# A two-helix minibinder against a BTB domain-containing protein

The surface this binder covers, on a BTB domain-containing protein from the fungal family Fomitopsidaceae, is made of helices and adjoining loops where nonpolar side chains lie among several arginines.

Target sequence: MPNTSTQADRFEGVSTTGGHQSPQRHERFYFPDGNVIFRAEDVLFNVHCYFFQQYSRGLAGMFIAAQRDPVEGSSDENPITLVQTSAVDFSRLLCIIYPHSFAEAELTTTEEWTSVLRLAHRWQSDSIVDLVTNTLPRIASLVDQIALARQYELSGIIGPAARLLCIRAEPLSLTETRRLGADAGHAIWRLRERYRSGWNNRAAVVQEGDERLMQAFDELKLDST

Starting binder: MSRRERRLERAYETLTTLYERHLETASAVESGRATDEEFDRAERRARAASKEWDEAREAVARR

Three target patches account for most contacts: Pro137 to Leu142, Arg163 to Ala169, and Tyr195 to Gln207. Below, residues belong to the binder unless assigned to the target, and each variant is compared with the parent sequence, meaning the best design so far. All structures and effects come from computation, with nothing measured by experiment.

## Helix 1 and the target surface around Arg138

L8M, early in helix 1, weakens predicted binding. Leucine and methionine both rest against target Ile139, and Glu5 gains a hydrogen bond to target Thr108, so the contacts do not explain the loss.

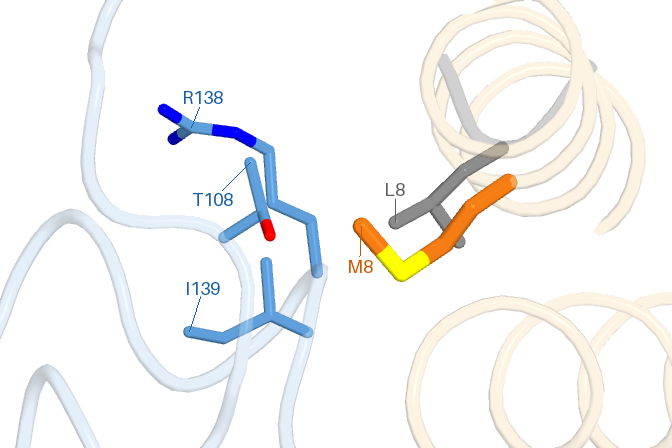
L8M is shown near target Thr108, Arg138 and Ile139, with the old side chain gray, the new one orange and target residues blue. Each close-up shows one of several predicted models, with close polar atoms joined by dashes; the description keeps to bonds found in a majority of the models.

With Y12E/E43K, predicted binding is much weaker. In the parent sequence, Tyr12 lies against target Pro137 and Arg138, while Glu43 on helix 2 forms a hydrogen bond to target Tyr195 and a salt bridge with target Arg202. The variant cannot be placed reliably on the target. Losing the ring or putting a positive charge beside an arginine could each be responsible.

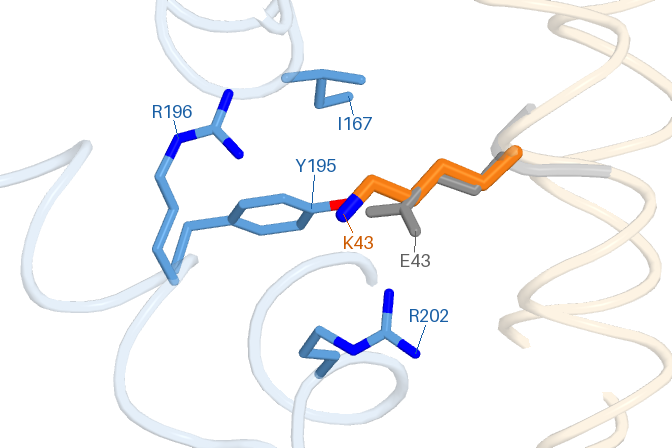
E43K is overlaid on the parent pose beside target Ile167, Tyr195, Arg196 and Arg202.

E5D/Y12D also makes predicted binding far weaker. Glu5, on helix 1, originally touches target Thr108, but the variant has no dependable pose from which to read new contacts. Aspartate shortens the reach at position 5 and probably cannot replace the broad aromatic face at position 12.

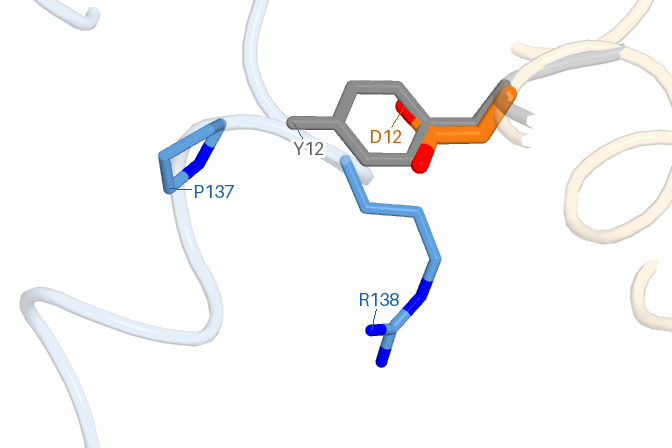
Y12D, from E5D/Y12D, is laid onto the parent pose by target Pro137 and Arg138.

For E5Q/Y12D, predicted binding is again much weaker. Position 5 now keeps its length and loses its charge, yet the binder's placement remains uncertain. The shared replacement of Tyr12 by an acid is the simplest suspect, although it is never tested alone.

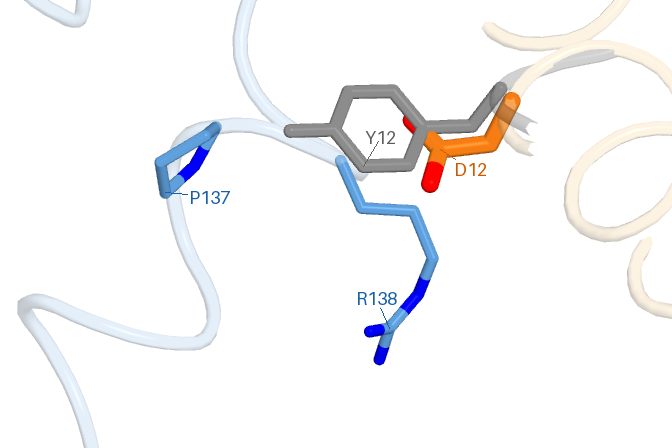
Y12D, from E5Q/Y12D, is superimposed on the parent pose with target Pro137 and Arg138.

Y12R/F39L greatly weakens predicted binding. Arg12 keeps the contacts with target Pro137 and Arg138 and adds a hydrogen bond to that proline's backbone. On helix 2, Phe39 covers target Arg202, Ala203 and Val206, whereas leucine reaches only the first two; Leu23 also loses the valine. Thinner packing may matter, as may a positive charge near target Arg138. The starting design remains the parent sequence.

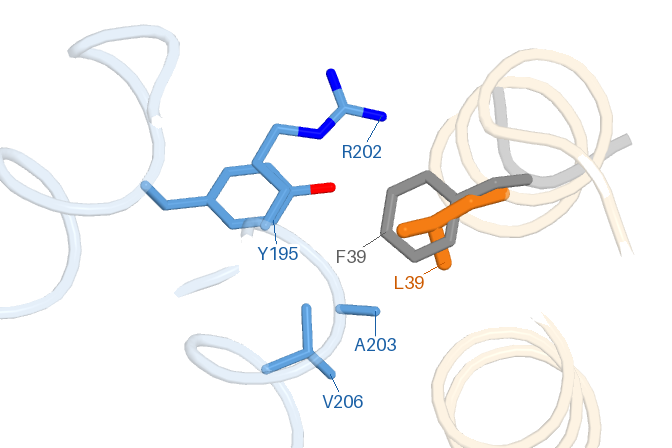
F39L appears among target Tyr195, Arg202, Ala203 and Val206.

## Helix 2 and the target's arginines

D40N/S50E, both in helix 2, gives stronger predicted binding. The salt bridge from Asp40 to target Arg202 becomes a hydrogen bond from neutral asparagine. Ser50 has no consistent partner, but the longer glutamate lies against target Leu142 and Arg168. Leu23 also gains contact with target Arg163, and Trp53 with target Ser141. Filling the space at position 50 is a plausible benefit, though the two effects cannot be separated. Both substitutions are carried forward.

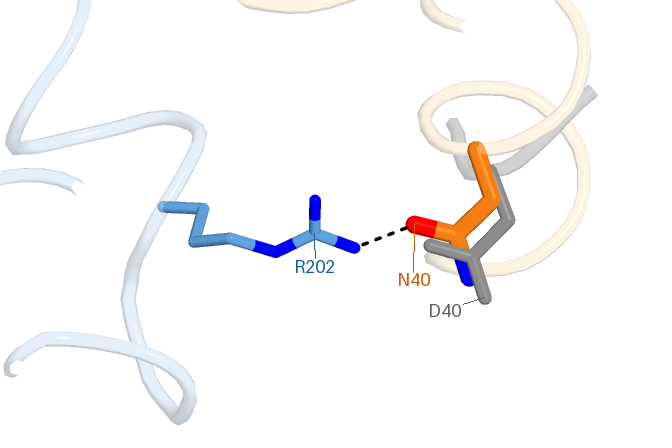
D40N is shown beside target Arg202.

R47Q strengthens predicted binding further. Arg47 hydrogen-bonds to the backbone of target Ile167 and touches target Ala169, but sits close to target Arg196. Glutamine preserves both contacts without the positive charge, which suggests relief of repulsion. Arg63 loses its hydrogen bond to target Thr108, and Gln47 joins the parent sequence.

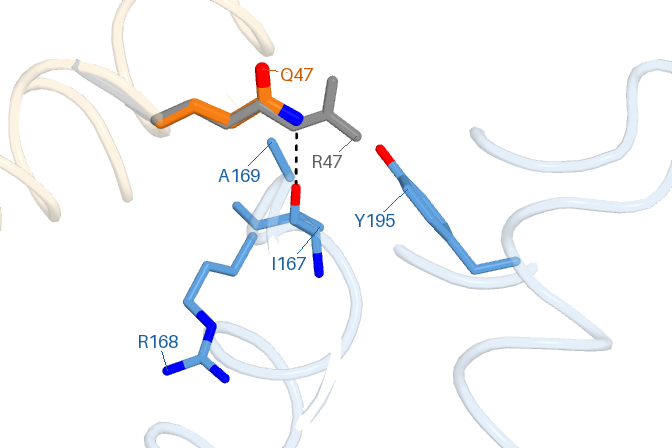
R47Q is drawn with target Ile167, Arg168, Ala169 and Tyr195.

## The target patches around Gln207 and Ile167

E30Q, late in helix 1, leaves predicted binding about the same. Either side chain fits against target Ala203, Ala204 and Gln207. A hydrogen bond to the backbone of target Ala204 disappears, while Arg63 regains its bond to target Thr108. The charge seems dispensable here, and the parent sequence keeps Glu30.

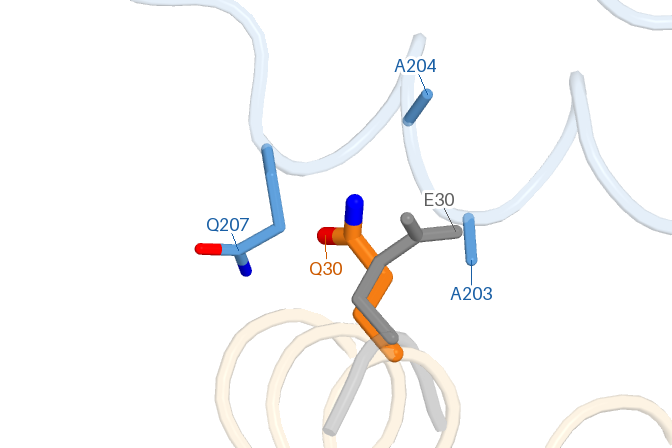
E30Q is shown next to target Ala203, Ala204 and Gln207.

Predicted binding is far weaker with E43R/A46E. Arg43 still touches target Tyr195 but loses the hydrogen bond to it and the salt bridge with target Arg202. Ala46 only grazes target Ile167, whereas Glu46 presses against both it and target Leu164. Charge reversal at position 43 is a likely cost, and so is placing a carboxylate against nonpolar side chains.

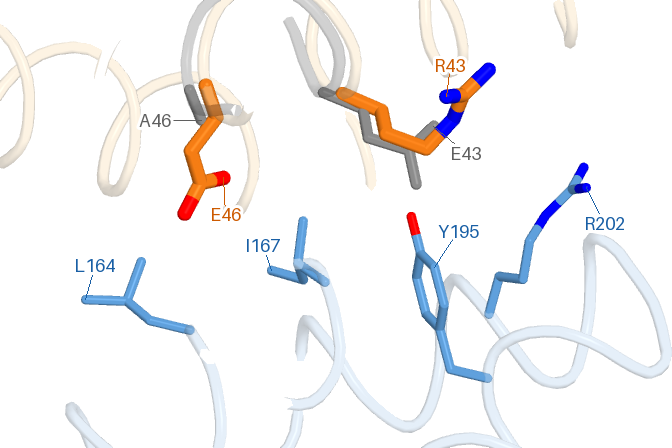
E43R/A46E is drawn with target Leu164, Ile167, Tyr195 and Arg202.

S27D/E50I makes predicted binding stronger. On helix 1, Asp27 turns serine's marginal contact with target Gln207 into a hydrogen bond. Ile50 keeps target Arg168 and exchanges target Leu142 for Leu164 and Ile167, a setting that should suit a branched hydrocarbon. Gln47 gains contact with target Arg168 too.

These gains apparently outweigh the loss of Leu15's packing with target Leu164, Tyr19's hydrogen bond to target Arg163 and Phe39's contact with target Val206. Either substitution may drive the result, and both enter the parent sequence.

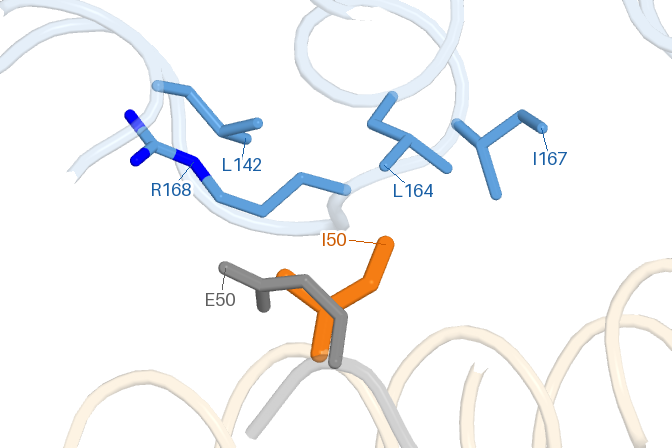
E50I appears among target Leu142, Leu164, Ile167 and Arg168.

## The target stretch from Leu164 to Ala169

L23N/Q47M weakens predicted binding. Leu23, on helix 1, nestles against target Val206 and Gln207, while asparagine only brushes target Arg163 and Val206. Met47 stays beside target Ile167 and Ala169 but has no donor for the backbone hydrogen bond. Val29 and Phe39 also lose target Trp199, although Phe39 recovers target Val206. Lost packing and lost hydrogen bonding could both contribute.

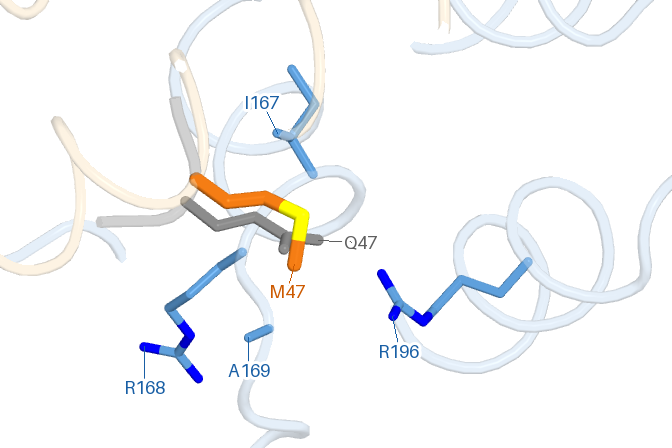
Q47M is shown with target Ile167, Arg168, Ala169 and Arg196.

With N40Q/Q47W, predicted binding is weaker. Gln40, one methylene longer than asparagine, loses the hydrogen bond to target Arg202 and scarcely meets it. Trp47 preserves glutamine's contacts, including the backbone bond, but Ile50 loses target Ile167. Leu15's packing and Tyr19's bond to target Arg163 return. Poor geometry at position 40 or crowding by the large ring might explain the outcome.

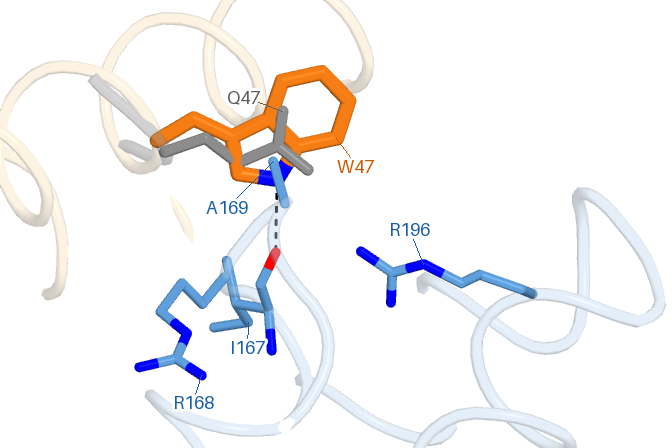
Q47W is drawn beside target Ile167, Arg168, Ala169 and Arg196.

I50K/R57I leaves predicted binding much weaker. In the parent sequence, Arg57, late in helix 2, lies along target Ile139, Ala140 and Ser141; the variant yields no trustworthy arrangement for comparison. Lys50 would bring positive charge to a largely nonpolar site beside target Arg168, and Ile57 may lack arginine's reach.

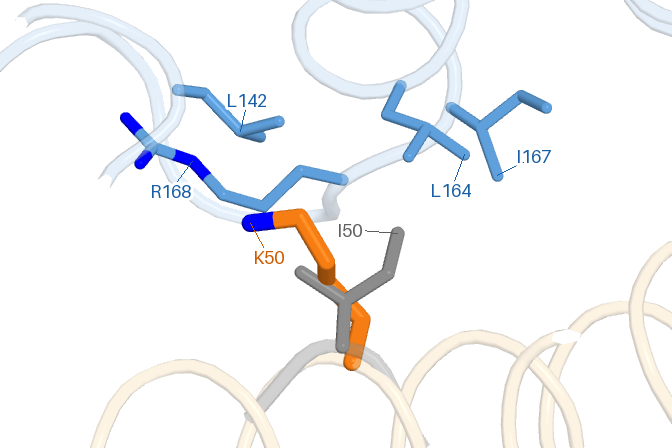
I50K is overlaid on the parent pose near target Leu142, Leu164, Ile167 and Arg168.

Q47R/I50S restores two starting residues, and predicted binding becomes far weaker. Arg47 retains the backbone hydrogen bond and target Ala169 but no longer packs against target Ile167 or Arg168. Ser50 holds none of isoleucine's contacts. Elsewhere, helix 1 gains contacts around target Arg163 and loses others at target Trp199 and Val206. The result fits a preference for a neutral donor at position 47 and more bulk at position 50.

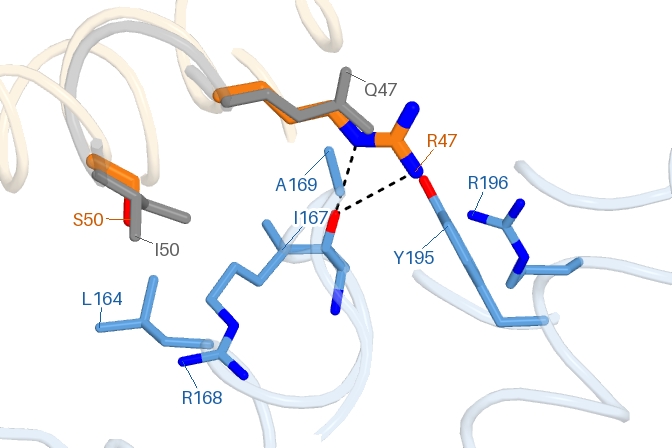
Q47R/I50S appears with target Leu164, Ile167, Arg168, Ala169, Tyr195 and Arg196.

Q47V gives weaker predicted binding. Valine touches only target Ile167, giving up target Arg168, Ala169 and the backbone hydrogen bond, while Tyr19 regains its bond to target Arg163. As a single substitution, it offers more direct evidence that glutamine's length, its amide or both are useful here.

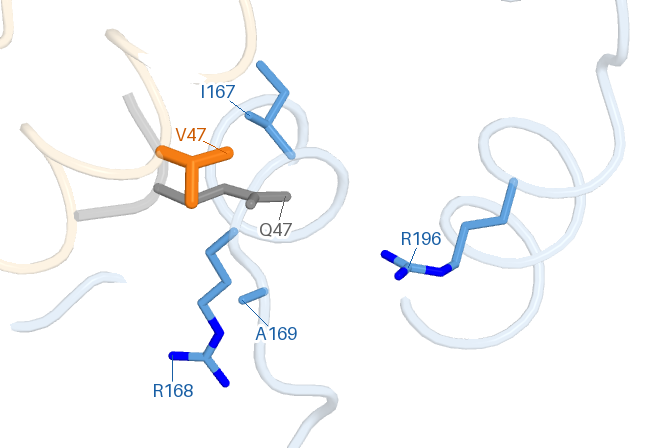
Q47V is shown near target Ile167, Arg168, Ala169 and Arg196.

Predicted binding weakens with M1Q/L15F. At the N-terminus, methionine's faint contact with target Glu104 vanishes. On helix 1, Phe15 settles against target Leu164, which leucine hardly reaches, but Ile50 loses target Leu164 and Ile167, and Trp53 loses target Ser141. The ring may compete with Ile50 for the same surface, although an effect of Gln1 cannot be excluded.

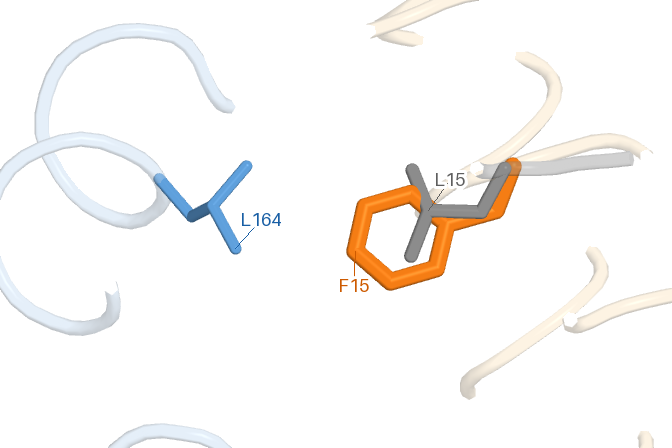
L15F is drawn beside target Leu164.

## The whole interface

The best design carries S27D/D40N/R47Q/S50I relative to the start. Its predicted binding is much stronger than that of the starting binder, and its interface is modelled with confidence.

Final binder: MSRRERRLERAYETLTTLYERHLETADAVESGRATDEEFNRAERRAQAAIKEWDEAREAVARR

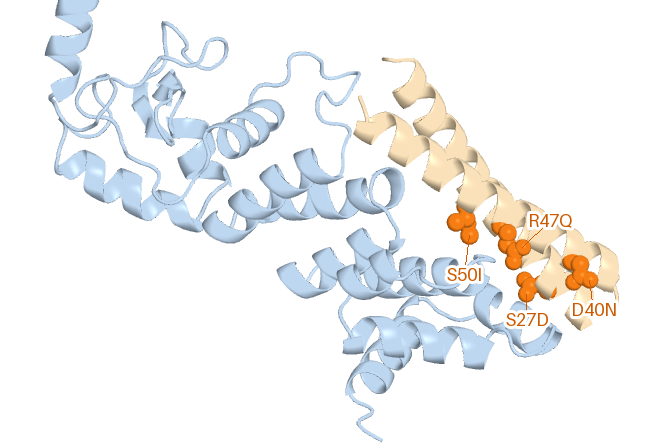
The final complex shows the target in pale blue and the binder in pale orange, with side chains that differ from the start as orange spheres.

At the centre of the interface, the predictions favor a neutral hydrogen-bond donor of moderate size, Gln47, for the backbone of target Ile167, and a branched nonpolar residue, Ile50, against target Leu164 and Ile167. Around target Arg202 they favor aromatic Phe39, the short amide Asn40 and acidic Glu43. Nonpolar Leu23 and the acceptor Asp27 suit target Val206 and Gln207, while aromatic Tyr12 suits target Pro137 and Arg138. Except at position 47, these preferences are inferred from paired substitutions. Tyr19, Trp53 and Arg57 also supply broad modelled contacts, though none is varied alone.

The predictions argue against positive charge facing the target's arginines, an acid in place of Tyr12, small side chains at positions 47 and 50, and added bulk nearby that disturbs the packing of Ile50.